Side-chain edits to a minibinder against an Anaerotignum anti-sigma factor antagonist

The target was an anti-sigma factor antagonist from Anaerotignum, or possibly one domain of it. Its site was a mostly helical surface combining aliphatic side chains, small residues and positive charges. All structures and binding effects described here were predicted computationally, and none was measured.

Target sequence: MELKFLKRNRTLIIKIDGEIDHHTCEVLRGETDRAFEKMGGKNIIFRMGGVSFMDSSGIGAIIGRYKNIQRLGGRIAVAEANERVEQIFRLSAMQSLIPSFPNIDLALEYVEGGKN

Starting minibinder, 70 residues: MITIEEVKKALANASKEELEEKIEEVQEKMGERLKELIETDKDFDEEKAKKFASDFINAVLEAIKEKEKQ

This is the structural model for those sequences.
């Protein structure tokens, strides 16, 4: 699993490539929290086009970040989700919490447009 | 508030033709429950969220698998 971080305005963009499972989730959690502390921001976008696998551990890590961001008055979105990611989001009922967008620009419009 | 046991019963009782519709119904209800837990339950942490997701995903996948055998 590889992670890349980019900040745009008040949004931390997290590009995830590879598998998100119980082993890699600790890395995802730790690096995301560290990047958020270092780079700042209020919103998160997960770019998930390169995610090949995700299980309930990944869902839990995302929900944990969602809860933190919501307390700051920010928003979370997913961008570029492939069919596998979309399926697990439906199976986990995540689409009620975290909207998915086909590209980063639409996701940015959503998280930045909320007037945090 | 809908429970995992109620989800399992609802999906088990659905026909193969109804299963997709019933899954969408329980996904909506569970999504509402998840949102409420996150917003109101101070003790609902990441580990509980993982278990919530695991239990729900497993219930849905098991129902799909069982109907494919029919």
């Amino acid at each position: 699993m590889e992670l890349k971080f980019l900040k745009r305005n008040r949004t931390l963009i997290i590009k995830i490539d590879g598998e998100i499972d119980h082993h890699t989730c600790e890395v995802l959690r730790g690096e995301t929290d560290r990047a958020f502390e270092k780079m700042g921001g209020k919103n998160i976008i997960f770019r998930m086009g390169g995610v090949s696998f995700m299980d309930s551990s990944g869902i839990g890590a995302i929900i944990g970040r969602y809860k933190n961001i919501q307390r700051l008055g920010g928003r979370i979105a997913v961008a570029e989700a492939n069919e596998r990611v979309e399926q697990i989001f439906r199976l986990s009922a995540m689409q009620s919490l975290i909207p998915s967008f086909p590209n980063i620009d639409l996701a940015l419009e959503y998280v930045e447009g909320g007037k945090n | 508030m809908i429970t995992i046991e109620e989800v399992k019963k609802a999906l088990a009782n659905a026909s193969k033709e109804e299963l997709e519709e019933k899954i969408e119904e329980v996904q909506e209800k569970m999504g509402e429950r998840l949102k409420e837990l996150i917003e109101t339950d101070k003790d609902f942490d990441e580990e509980k969220a993982k278990k919530f997701a695991s239990d729900f995903i497993n219930a849905v996948l098991e129902a799909i698998k069982e109907k494919e055998k029919q």

The binder engaged the site through its second and third helices and the loop between them. Each design was made from, and compared with, the best design so far, called the parent.

A binder edited by Glu39Thr, Glu46Arg and Phe56Trp was predicted to bind far less strongly. In the parent, Glu39 grazed target Gln70, Glu46 formed salt bridges with target Arg29 and Arg65, and Phe56 lay against target Leu91, Ser92 and Ala93. The edited binder could not be placed reliably. Repulsion between arginines was a plausible cause, although the three edits were not separated. None was kept.

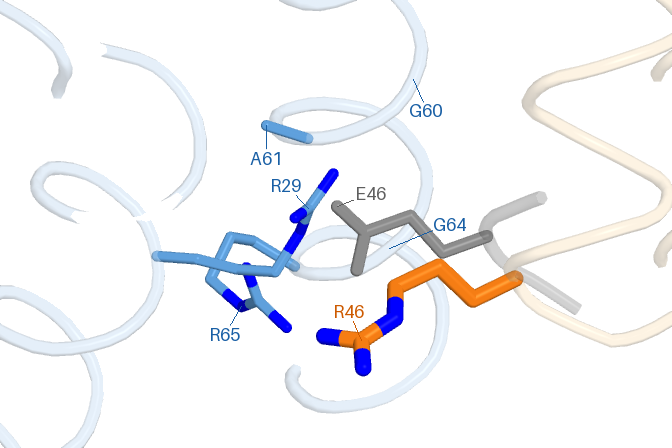
Glu46Arg is shown with the old side chain in gray, the new one in orange, and target Arg29, Gly60, Ala61, Gly64 and Arg65 in blue. Each close-up shows one of several predicted models, with close polar atoms joined by dashes; the text follows the consensus of the predictions, so the two can differ.

The design with Lys42Arg and Glu46Lys was expected to underperform the parent by a wide margin and was discarded. Its position on the target was again uncertain. Lys42 had only brushed target Lys67, and arginine preserved its charge, so the likelier culprit was the positive charge at binder position 46, facing two target arginines.

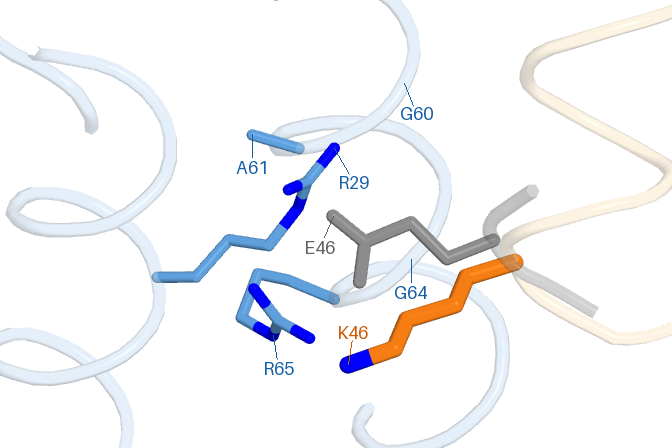
Glu46Lys is shown with target Arg29, Gly60, Ala61, Gly64 and Arg65.

Judged against the parent, Ile38Asp conferred essentially no change in predicted binding and was not adopted. Isoleucine had rested against target Ile63, Tyr66, Lys67 and Leu97. Aspartate gave up the Ile63 contact but made hydrogen bonds to target Tyr66 and Gln70 and a salt bridge to Lys67. These gains may have been offset by losses nearby, including the backbone hydrogen bond from binder Phe44 to target Lys67.

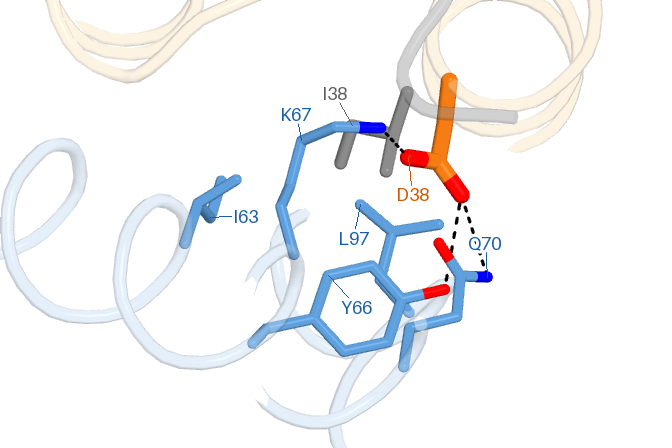
Ile38Asp is shown with target Ile63, Tyr66, Lys67, Gln70 and Leu97.

The computed consequence of Glu46Asp, Lys50Ala and Ser54Gln was strengthened binding, and this design became the parent. Asp46 kept both salt bridges with a shorter side chain. Ala50 replaced a lysine that had leaned on target Ser57, removing a positive charge near a basic patch. Gln54 hydrogen-bonded to target Ser56, which serine had scarcely reached. Any of the three could have contributed.

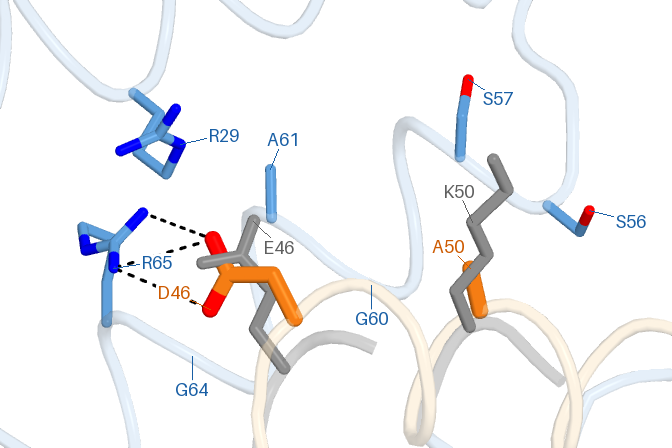
Glu46Asp and Lys50Ala are shown with target residues including Arg29, Ser56, Ser57, Gly60 and Arg65.

Once Lys35Leu and Gln54Asn were made, the modelled interaction was undermined, and both were dropped. Leu35 touched target Leu97 as lysine had, while Asn54 stayed against target Ser56 but lost the hydrogen bond. The shorter amide may have lacked the reach, though a cost from Leu35 could not be excluded.

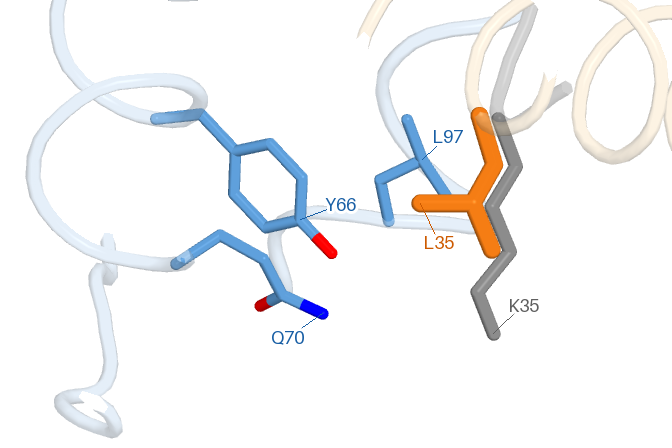
Lys35Leu is shown with target Tyr66, Gln70 and Leu97.

When edited by Glu68Ala, the binder was predicted to bind about as strongly, so the parent stood. Neither side chain at this position, near the end of the third helix, made a persistent contact with the target.

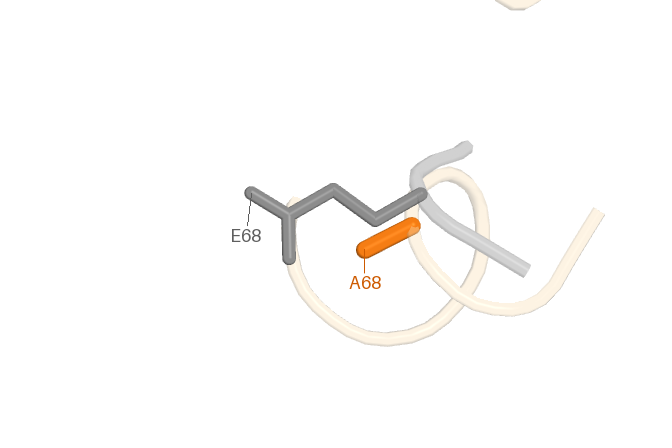
Glu68Ala is shown with no target residue close enough to be drawn.

The binder with Ala49Gln was expected to fall far short of the parent and was rejected. Alanine had sat against target Ile63, whereas the glutamine design gave no dependable model of the complex. The target helix here carried Gly60 and Gly64, and the close approach that glycines allow probably left no room for a long polar side chain.

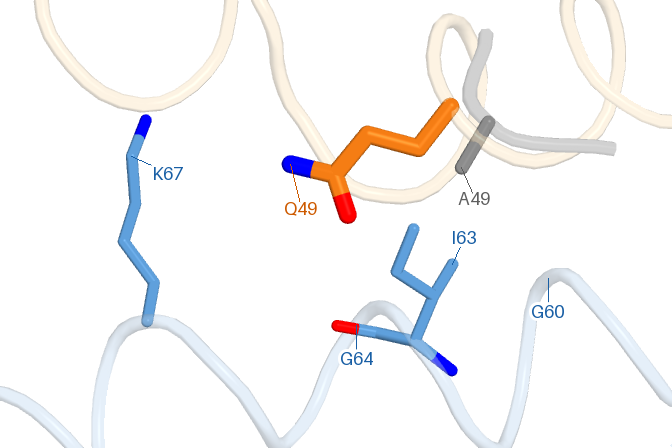
Ala49Gln is shown with target Gly60, Ile63, Gly64 and Lys67.

Relative to the parent, Leu34Val conferred diminished predicted binding, so leucine stayed. Both residues touched target Ile63 and Leu97, and the contacts alone did not explain the difference. The shorter valine may have filled this hydrophobic patch less snugly.

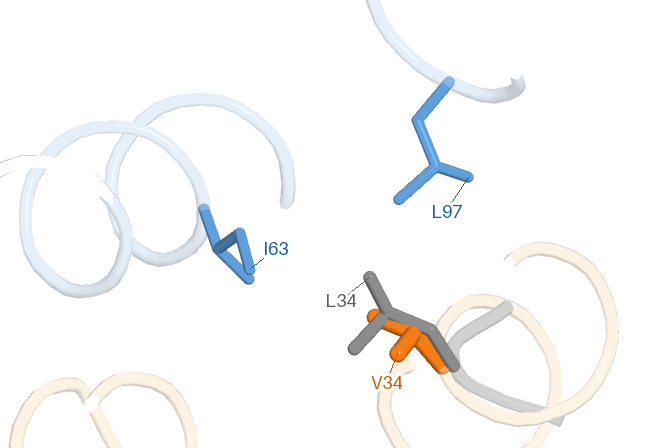
Leu34Val is shown with target Ile63 and Leu97.

Phe56Leu resulted in stronger computed binding and was carried forward. Leucine kept the contacts with target Ser92 and Ala93 but lost the ring's contact with Leu91. No new contact accounted for the gain, though a smaller aliphatic side chain might have fitted more easily where this target helix gave way to a loop.

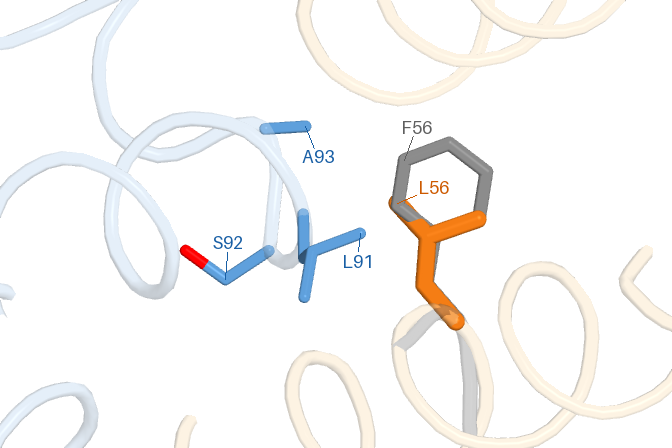
Phe56Leu is shown with target Leu91, Ser92 and Ala93.

After Lys35Arg was made, the predicted interaction remained much as in the parent, which was retained. Arginine still lay along target Leu97 and added a hydrogen bond to the backbone of target Ser96. That bond may have been worth little in competition with water.

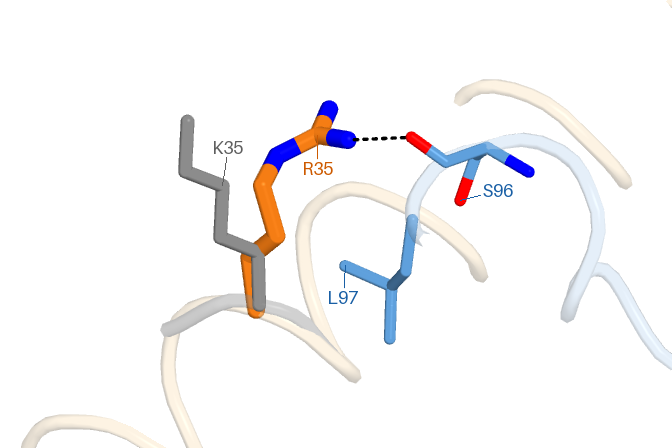
Lys35Arg is shown with target Ser96 and Leu97.

With the edit Phe52Lys, the binder was expected to bind less strongly, and phenylalanine was kept. The ring had made only a glancing contact with target Ser92, and lysine made no lasting one. So small a difference explained little, but the ring may have supported the binder's own hydrophobic core.

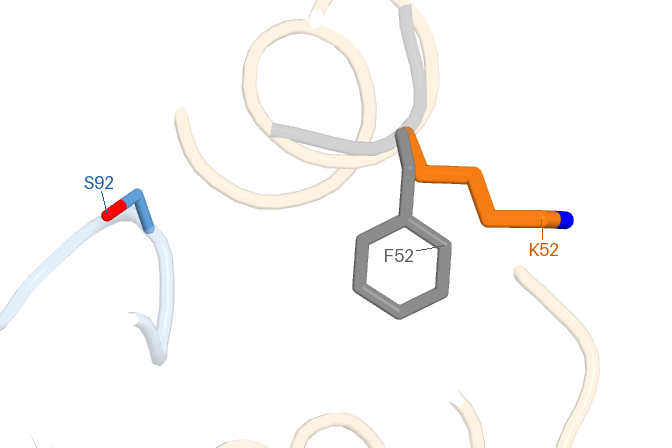
Phe52Lys is shown with target Ser92.

The design with Lys35Arg and Ile38Val was predicted to outbind the parent and replaced it. Arg35 kept the contact with target Leu97 and hydrogen-bonded to target Tyr66 and the Ser96 backbone. Val38 stayed against target Tyr66 and Lys67 but no longer reached Ile63, and the backbone of binder Gly31 gained a hydrogen bond to target Ser96. Because Lys35Arg alone had changed little, the gain appeared to require Val38, by itself or perhaps by making room for arginine beside Tyr66.

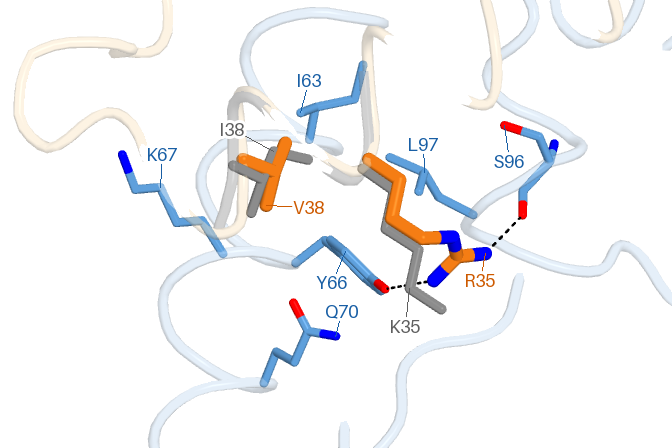
Ile38Val and Lys35Arg are shown with target Ile63, Tyr66, Lys67, Gln70, Ser96 and Leu97.

Compared with the parent, Gln54Phe, Ile57Thr and Leu61Phe together diminished modelled binding and were set aside. Phe54 lost the hydrogen bond to target Ser56. Thr57 kept contact with target Leu91 but not Ser92, and Phe61 lost the contact that leucine had made with target Leu91. Each edit removed an interaction, so none could be singled out.

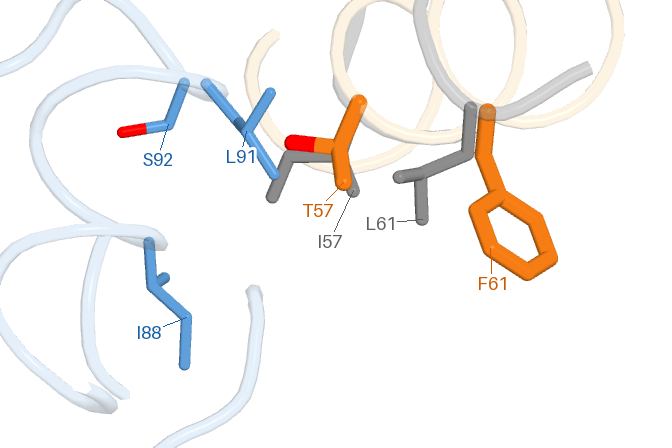
Ile57Thr and Leu61Phe are shown with target Ile88, Leu91 and Ser92.

The predicted consequence of Gln27Ile was strengthened binding, making this design the parent. Glutamine had hydrogen-bonded to the backbone of target Arg90, whereas isoleucine nestled against Arg90, Leu91 and Ala93. Binder Leu56 also gained contact with target Leu91, while binder Arg35 lost its bond to target Tyr66. Nonpolar packing here apparently outweighed the lost hydrogen bonds.

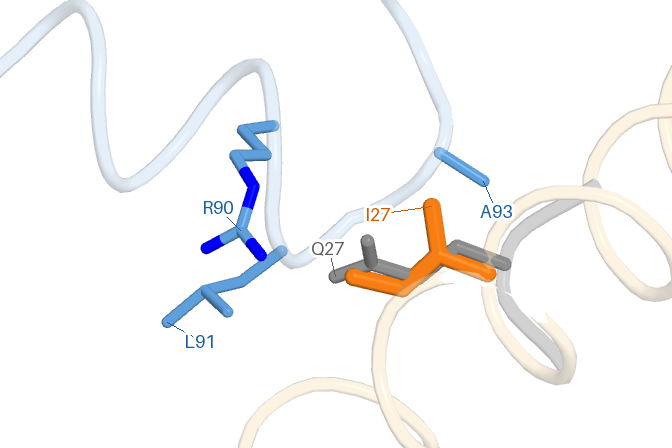
Gln27Ile is shown with target Arg90, Leu91 and Ala93.

Once Leu56Phe was made, the computed interaction was undermined, and leucine was retained. The ring added target Ala93 to leucine's contacts with Leu91 and Ser92, but binder Ile27 lost its hold on Leu91 and Ala93. Crowding was a plausible reason, consistent with the earlier preference for leucine at this position.

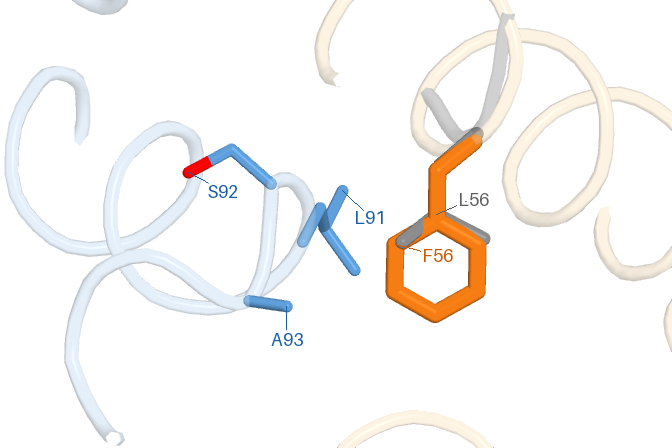
Leu56Phe is shown with target Leu91, Ser92 and Ala93.

A binder edited by Phe44His was predicted to bind less strongly and was not taken forward. The backbone hydrogen bond from this loop position to target Lys67 disappeared, although binder Val38 gained contact with target Leu97. Since the lost bond involved the main chain, the phenyl ring may have acted indirectly by holding the loop in shape.

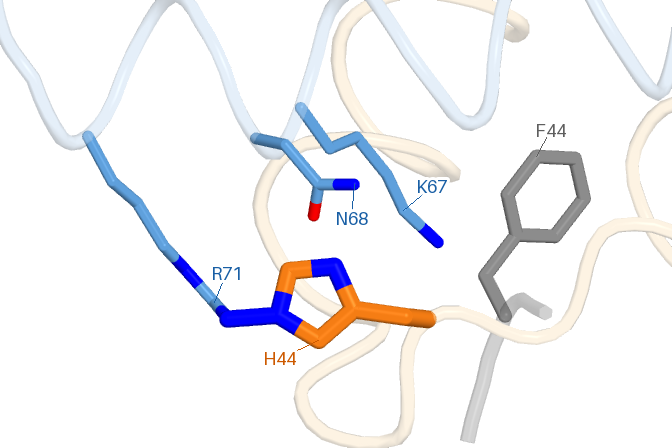
Phe44His is shown with target Lys67, Asn68 and Arg71, with the old binder laid onto the new pose.

The best design overall carried Gln27Ile, Lys35Arg, Ile38Val, Glu46Asp, Lys50Ala, Ser54Gln and Phe56Leu. It was predicted to bind far better than the starting binder, and its interface was modelled with confidence.

Final sequence: MITIEEVKKALANASKEELEEKIEEVIEKMGERLRELVETDKDFDDEKAAKFAQDLINAVLEAIKEKEKQ

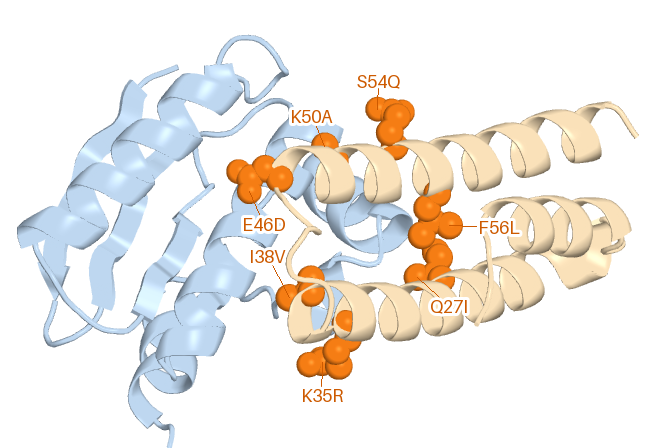
The final complex is shown with the target in pale blue, the binder in pale orange, and the side chains that differ from the start as orange spheres.

Taken together, the predictions favored aliphatic side chains on two patches. Binder Ile27, Leu56, Ile57 and Val60 covered the stretch from target Arg90 to Ala93, while binder Leu34 spanned target Ile63 and Leu97, with the small Ala49 and Ala53 against target Ile63 and Ile59. Around these, they favored an acid at binder position 46 facing target Arg29 and Arg65, and loop backbone bonds from binder Asp41 and Phe44 to target Lys67. Binder Asp46, Ala50 and Gln54, the last reaching target Ser56, were favored as a group, as was the pair of Arg35 and Val38 beside target Ser96 and Tyr66.

The predictions disfavored designs with a positive charge at binder position 46 or without the hydrogen bond from position 54. They also argued against glutamine at 49, valine at 34, an aromatic ring at 56, and polar replacements for binder Phe44 and Phe52, even though those two rings had little direct contact with the target.